# Side-chain changes in a minibinder against the Fe2+/Zn2+ uptake regulation protein

Target, the Fe2+/Zn2+ uptake regulation protein: MDWNRLGPREKELLAILRRSEQSLTSREVQRELREDGVDVVYSTVSATLDRLVEKRLVDRTEEMQRGSPRYRHTFAADQYAGELLDSIVEDVSEVLGTDGLTGLVRRAEAMGGDEQSNEHNPTNTKA

Starting minibinder: SRDEEIMKGMSPAEKKRYNLREKTKLFIPILQEMLRAAEKAGDAEKARANREGIKLFQDILRELS

Co-folded model of the target and the binder:
Amino acid sequence: MDWNRLGPREKELLAILRRSEQSLTSREVQRELREDGVDVVYSTVSATLDRLVEKRLVDRTEEMQRGSPRYRHTFAADQYAGELLDSIVEDVSEVLGTDGLTGLVRRAEAMGGDEQSNEHNPTNTKA
Amino acid sequence: SRDEEIMKGMSPAEKKRYNLREKTKLFIPILQEMLRAAEKAGDAEKARANREGIKLFQDILRELS
Repeated sequence: MDWNRLGPREKELLAILRRSEQSLTSREVQRELREDGVDVVYSTVSATLDRLVEKRLVDRTEEMQRGSPRYRHTFAADQYAGELLDSIVEDVSEVLGTDGLTGLVRRAEAMGGDEQSNEHNPTNTKA
Repeated sequence: SRDEEIMKGMSPAEKKRYNLREKTKLFIPILQEMLRAAEKAGDAEKARANREGIKLFQDILRELS
């Protein structure tokens, strides 16, 4: 996914979802846009949220309200962070060269933590 | 604004370095939010991973400065 190709509407909706402490329906997102001074018809809000779900930057859950399904939307912080990290990694080779990229990958692997490995016997980290 | 003033007159390579620095600056607060969520949830493993990530990207940010 190309981080640099988020459209302005997508960025606006992400900002709303990121600041929200709760999941939001499409109507609630539309209301938040209106409070920010952005008047967008419902179908545009819904379509933009669909694109963000397809990009995995928004999580969507279904709930039943009075017998009707509704979708609630939340900011996918882990996925968003992963996409931003991928964009950073791509840029690092151009800016810091392949040696910088190698170092970043090693640091990122340490950040991910391989606690599942249980190999209490570490590689020799004294190096 | 500030970005426009800073990037004015930069070479393409300098712009790439500046943009990478700005992405890194954006990423660190996101990791801090994830750390706080992990601490609130009592998820020590995720909290540790996020602390290590914050250190990593703070170091990278210094290198890009």

All structures and binding outcomes described here were predicted by computer rather than measured.

## L20H

The first mutant put histidine in place of L20, a residue on binder helix 2 that nestled against the target's I88, D91, V92 and V95. Predicted binding was greatly reduced relative to the starting design.

The mutant could not be placed reliably on the target, so its contacts were unknown. A polar imidazole ring was probably a poor substitute for leucine on this largely aliphatic patch.

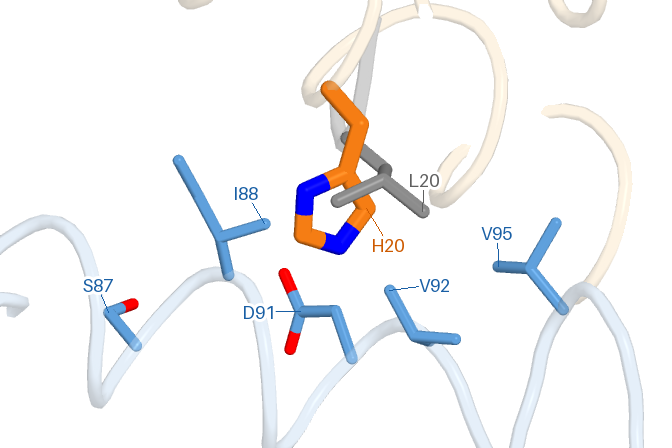
L20H laid onto the earlier design's pose, with the old side chain gray, the new one orange, and target residues S87, I88, D91, V92 and V95 blue. Dashes in these pictures mark polar contacts in a single prediction; a bond that most other predictions lack is treated as absent in the text.

## F27Y/F57Y

Two binder phenylalanines became tyrosines. F27 on helix 2 had touched the target's A81, L84, L85 and I88, while F57 on helix 3 also met L85. The mutant came out far behind the starting design in the prediction.

No trustworthy bound arrangement emerged. Burying a hydroxyl among nonpolar side chains is costly, which may explain the result, although either change could have been responsible.

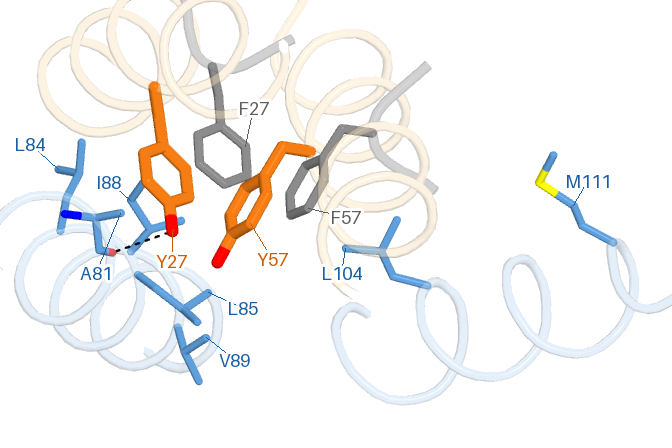
F27Y/F57Y with target residues including A81, L84, L85 and I88.

## K23E

This change reversed the charge of binder K23 on helix 2. The lysine had lain along the target's L84 and I88, hydrogen-bonded to S87 and formed a salt bridge with D91. Glutamate was predicted to be deleterious, and the starting design was kept.

The mutant's position on the target was uncertain. An acid at this site would probably turn the attraction to D91 into repulsion.

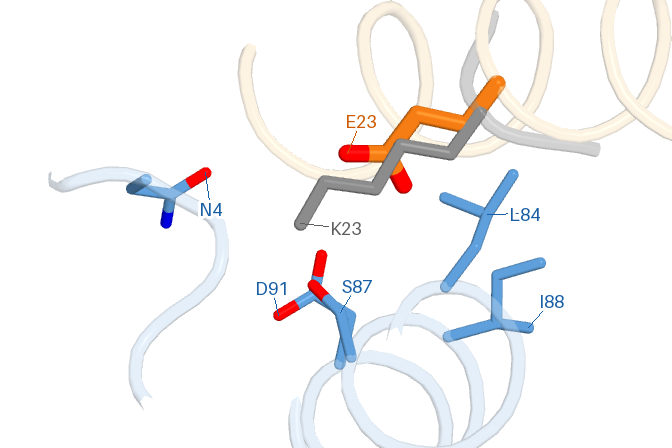
K23E laid onto the earlier design's pose, with target residues N4, L84, S87, I88 and D91.

## M34F/L64V

Binder M34, which contacted the target's D78 and A81 from helix 2, became phenylalanine. L64 on helix 3, next to target L96, was shortened to valine. Predicted binding was greatly improved, and this mutant became the best design so far.

F34 rested on target A77 and A81, and V64 still reached L96. Elsewhere, binder K23 gained contact with target W3 and a hydrogen bond to N4, and binder I30 met target R18. Small alanines plausibly left room for a flat ring to settle against the target helix, but neither change was tested alone.

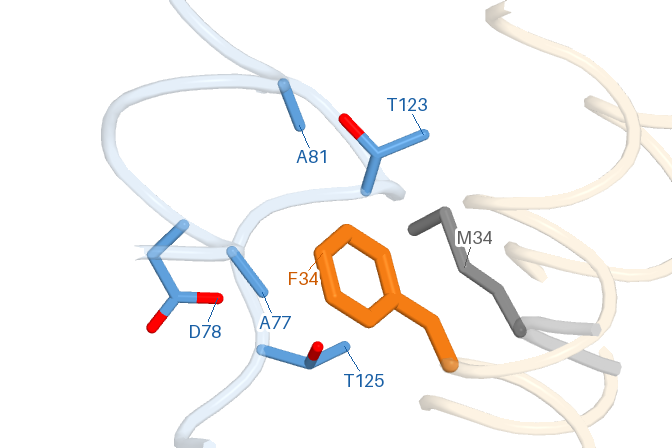
M34F with target residues including A77, D78 and A81.

## E33W/N50E

On the M34F/L64V background, tryptophan replaced binder E33 on helix 2, a salt-bridge partner of target R18. Glutamate replaced N50 on helix 3, which had no lasting contact with the target. The pair came out behind in the prediction.

W33 leaned on target A77, E50 only grazed target H120, and the binder shifted, losing the hydrogen bond from its K23 to target N4 and a salt bridge from its D3 to target K11. The new packing may not have repaid the loss of the charge pair with R18.

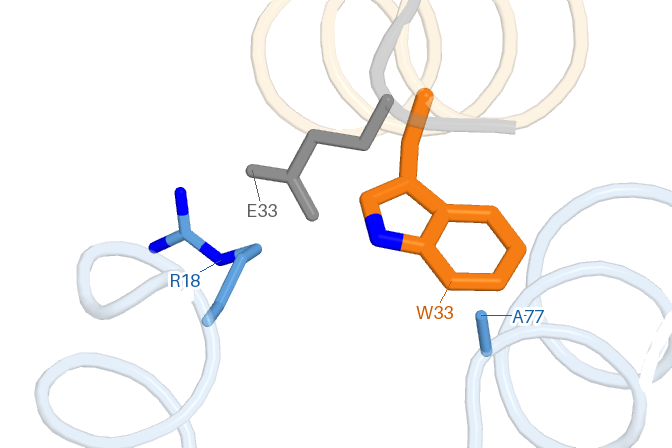
E33W with target residues R18 and A77.

## P29E

Binder P29, a helix 2 residue that only brushed target R18, was changed to glutamate. The change was predicted to be beneficial and joined M34F/L64V in the best design so far.

E29 formed a salt bridge with R18, and binder L26 gained contact with target L84, although binder D3 lost its bridge to target K11 and binder K23 its hydrogen bond to target N4. The new charge pair was a likely source of the gain. Removing proline, which cannot donate a backbone hydrogen bond, may also have steadied the helix.

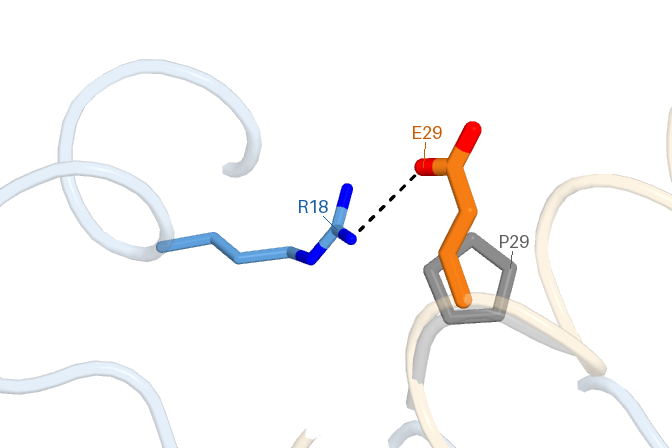
P29E with target residue R18.

## N50L/E52Q

Both changes lay on binder helix 3, where N50 made glancing contact with target K126 and E52 sat against target M111. With leucine and glutamine in their places, predicted binding was reduced.

L50 found no steady partner. Q52 kept the M111 contact and added a hydrogen bond to target E115, while binder K55 also reached M111. These contacts did not explain the decline.

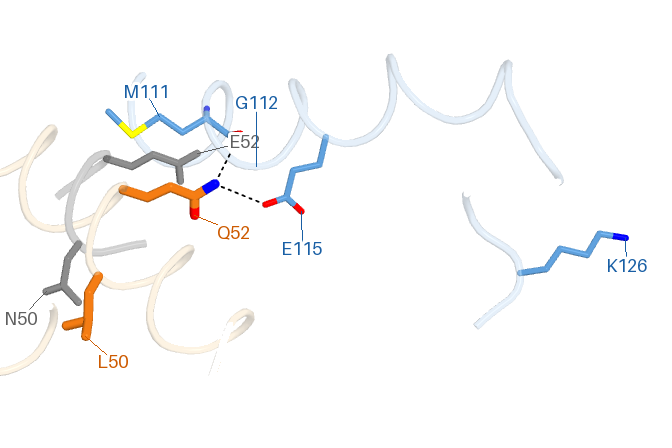
N50L/E52Q with target residues M111, G112, E115 and K126.

## N19Q/I60L

Binder N19 on helix 2, which had no consistent target contact, was lengthened to glutamine. I60 on helix 3, which touched target L104, became leucine. This mutant came out ahead in the prediction, making N19Q/P29E/M34F/I60L/L64V the best design so far.

The binder shifted, with L60 now against target V92 and Q19 just skimming target N4 and D91. Binder K16 gained a salt bridge to D91 and contact with target V95, and binder K23 recovered its hydrogen bond to N4. Leucine's different branching may have allowed better seating along the target helix, though the effects of the two changes could not be separated.

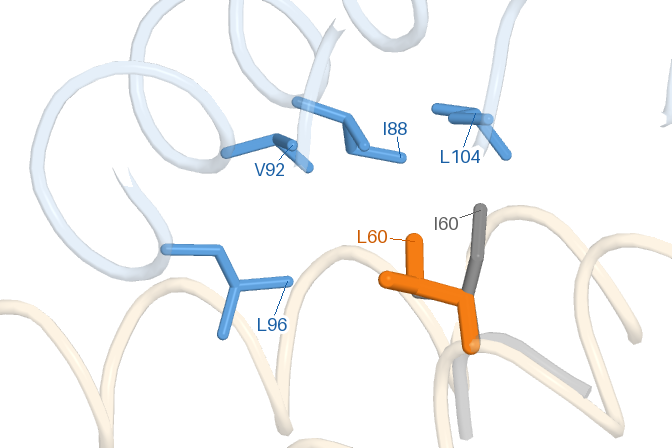
I60L with target residues I88, V92, L96 and L104.

## E33L/L60F

Leucine replaced binder E33, which paired with target R18, and phenylalanine replaced binder L60, which rested on target V92. Together they were predicted to be strongly deleterious.

L33 scarcely reached R18. F60 touched target V92 and L96, but the binder moved: its K16 lost the links to target D91 and V95, and its L56 left target L104. The missing salt bridge at position 33, excess bulk at position 60, or both could have accounted for the drop.

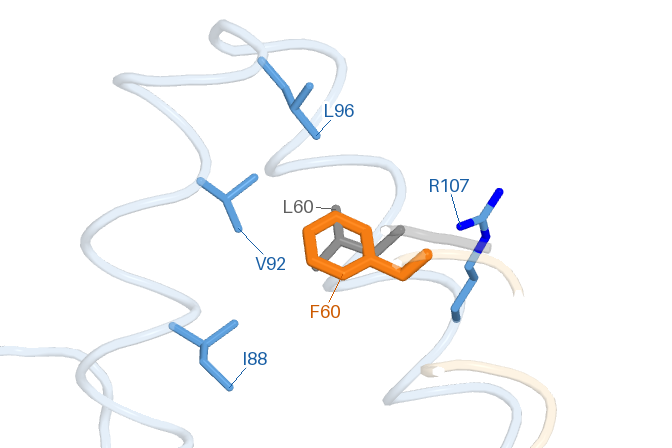
L60F with target residues I88, V92, L96 and R107.

## R2E/E52N

This mutant reversed the charge of binder R2, a helix 1 residue without a steady target partner, and put asparagine in place of binder E52, beside target M111. Predicted binding was essentially unchanged, and neither change was carried forward.

E2 likewise made no lasting contact, and N52 still lay against M111. Neither original charge appeared to matter much to the interface.

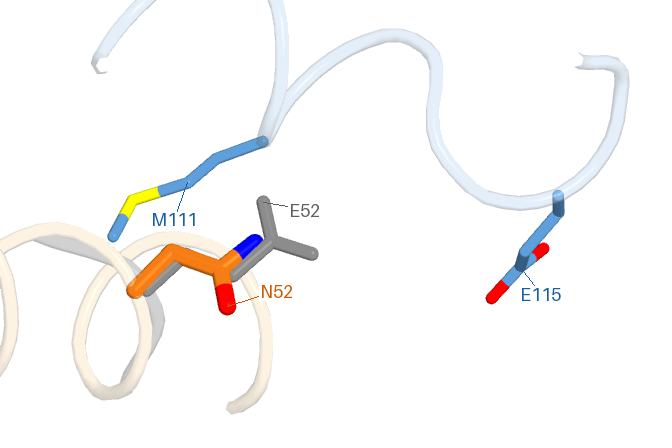
E52N with target residues M111 and E115.

## D3E/F27W

Binder D3 on helix 1, which had no stable target contact in the best design so far, became glutamate. Binder F27, set among the target's A81, L84, L85 and I88, was enlarged to tryptophan. In the prediction, the mutant fell far behind.

E3 formed a salt bridge with target K11, and W27 kept the same neighbors as phenylalanine. However, binder F34 lost its hold on target A77 and A81. The larger indole may have propped that end of helix 2 away from the target, a reminder to look beyond the changed residue.

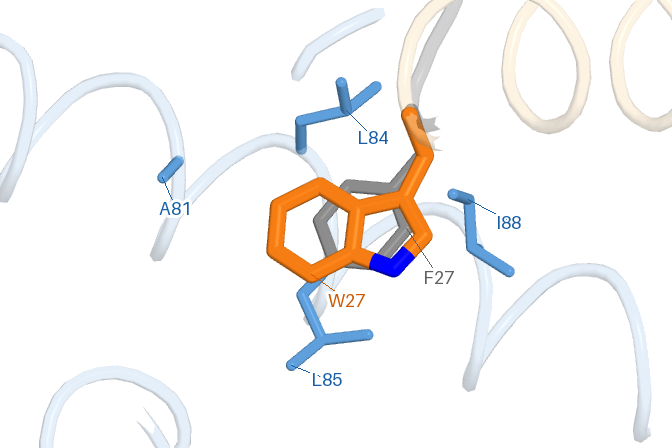
F27W with target residues A81, L84, L85 and I88.

## E33R/R48Y

Arginine took the place of binder E33, the acid paired with target R18, and tyrosine replaced R48 on binder helix 3, which had no regular contact with the target. Predicted binding was sharply reduced.

R33 hydrogen-bonded to the backbone of R18, Y48 found no partner, and binder E63 lost its salt bridge with target R107. Like the tryptophan and leucine mutants, this one gave up the acid at position 33. That shared loss suggested the charge pair mattered, although each mutant carried a second change.

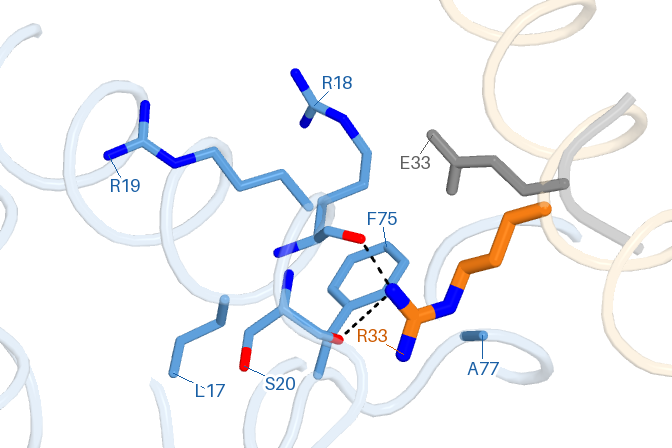
E33R with target residues including R18, F75 and A77.

## Q19R/I30F

On binder helix 2, arginine replaced Q19, which lightly touched target N4 and D91, and phenylalanine replaced I30, which lay against target R18 and Y80. The combination was predicted to be deleterious.

R19 made only marginal contact with D91. F30 kept isoleucine's partners and spread onto target F75, A81 and L84, but binder K16 lost its salt bridges to target D91 and E94 and its contact with V95. Those losses may have outweighed the broader packing, and either change could have caused them.

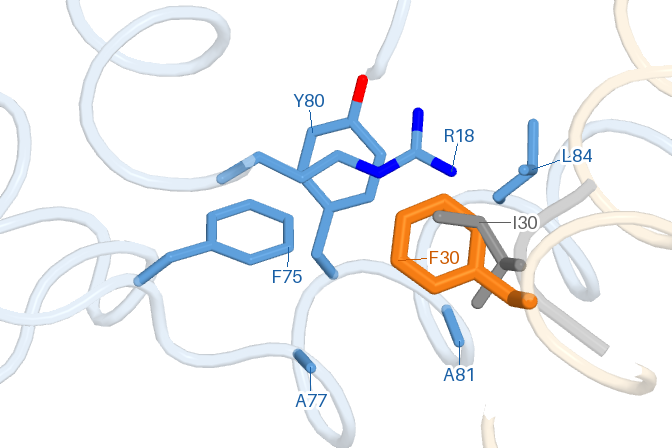
I30F with target residues R18, F75, A77, Y80, A81 and L84.

## L20I

Binder L20, in contact with the target's I88, D91, V92 and V95, was exchanged for its isomer isoleucine. The mutant came out behind the best design so far in the prediction.

I20 no longer reached I88. Binder R17 also lost target V95, and binder E63 lost target L96 and R107. Because size and hydrophobicity were nearly the same, shape was the likely cause: isoleucine branches closer to the backbone than leucine does.

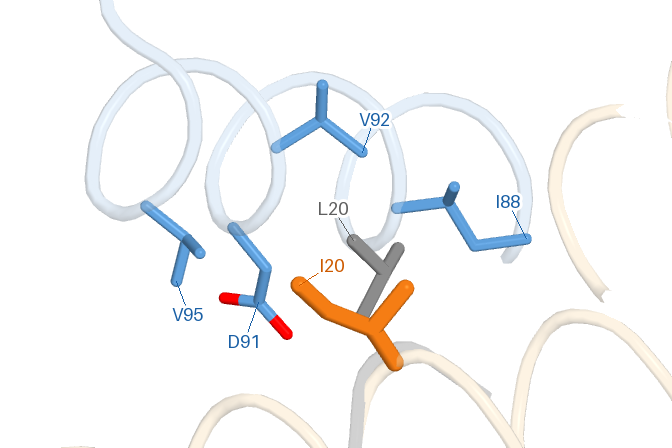
L20I with target residues I88, D91, V92 and V95.

## I30F/E52N

Phenylalanine again replaced binder I30, the neighbor of target R18 and Y80, this time alongside asparagine for binder E52, the neighbor of target M111. Predicted binding was reduced.

F30 once more extended to target F75, A81 and L84, and N52 stayed on M111, while binder K23 lost its hydrogen bond to target N4. Since E52N had appeared neutral alongside R2E, I30F was the likelier cause. Both F30 mutants lost polar contacts farther along helix 2, so the ring may have subtly disturbed that helix's fit.

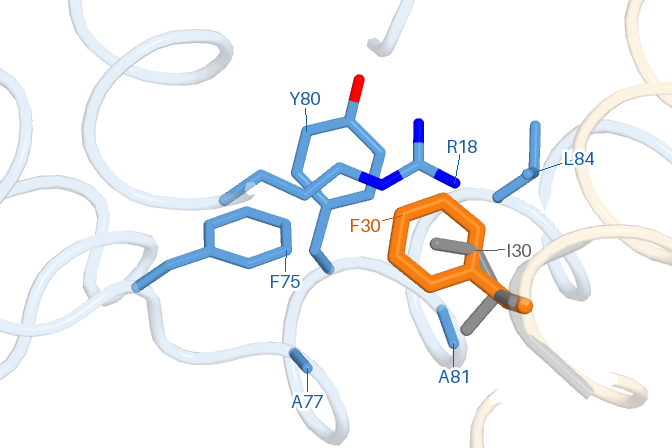
I30F among target residues R18, F75, A77, Y80, A81 and L84.

## L20Y

Tyrosine was substituted for binder L20 on the patch formed by target I88, D91, V92 and V95. The change was predicted to be highly deleterious.

Y20 touched the same residues, but the binder was displaced. Its K16 and R17 lost target V95, and its L60 slid from target V92 to L96. The ring was probably too bulky to fit without moving the binder's other side chains off their partners.

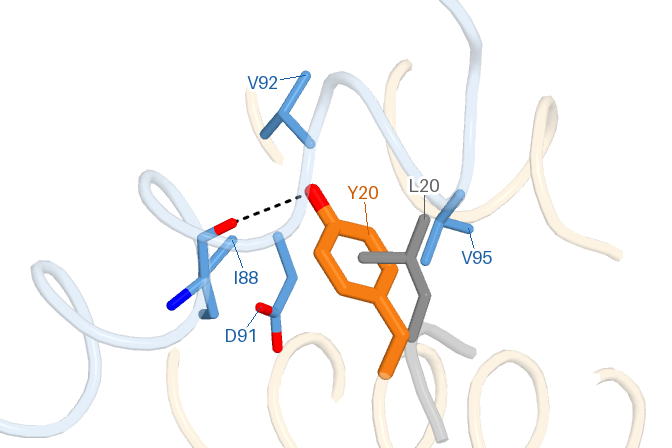
L20Y with target residues I88, D91, V92 and V95.

## L20F/L56M

Binder L20, on that same patch, became phenylalanine. Methionine replaced L56 on binder helix 3, which had contacted the target's L104, R107, A108 and M111. The prediction put this mutant far behind.

F20 retained leucine's partners, whereas M56 lost A108. The binder again shifted, separating its L60 from target V92 and its E63 from target L96. The resemblance to L20Y suggested that a ring fitted poorly at position 20 even without a hydroxyl, though L56M may have contributed.

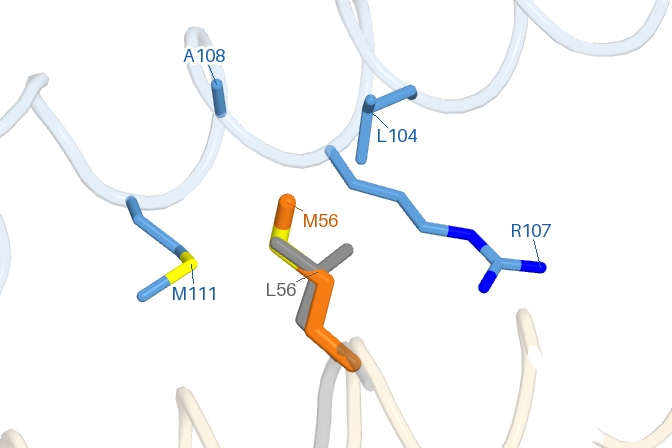
L56M with target residues L104, R107, A108 and M111.

## What this target wants from a binder

The best design overall was N19Q/P29E/M34F/I60L/L64V. It came out far ahead of the starting design in the prediction, and its interface was modelled with confidence.

Its sequence: SRDEEIMKGMSPAEKKRYQLREKTKLFIEILQEFLRAAEKAGDAEKARANREGIKLFQDLLREVS

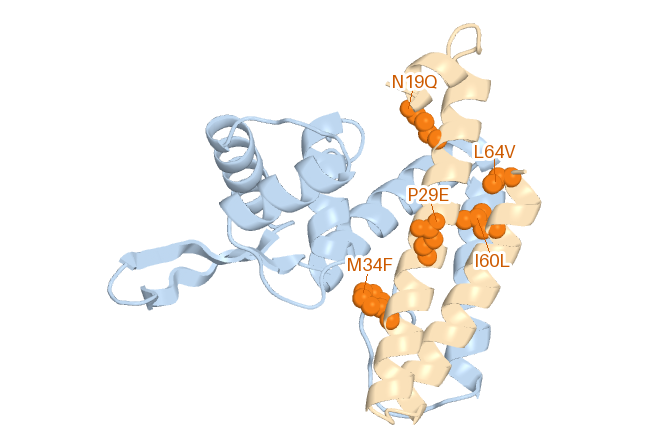
The whole final complex, with the target pale blue, the binder pale orange, and side chains that differ from the start as orange spheres.

The predictions favored a closely fitted nonpolar face on binder helices 2 and 3. At its center, leucine at position 20 met target I88, V92 and V95, and phenylalanine at 27 met target A81, L84, L85 and I88. Binder I30, L56 and F57 extended this face. Phenylalanine at 34 with valine at 64, and leucine at 60 with glutamine at 19, were favored as pairs, so their individual contributions remained unknown.

Around that face, the predictions favored complementary charges: binder K16 and K23 toward the target's acidic D91 and E94, and binder E29 and E33 toward target R18. Binder positions 2 and 52 appeared more tolerant.

The predictions disfavored reversing the charge at 23 and replacing leucine at 20, even with its isomer. Mutants that removed the acid at 33, added hydroxyls at 27 and 57, or placed bulkier aromatic side chains at 27, 30 or 60 also fell behind. Touching more of the target was not enough to improve predicted binding when the rest of the interface lost its fit.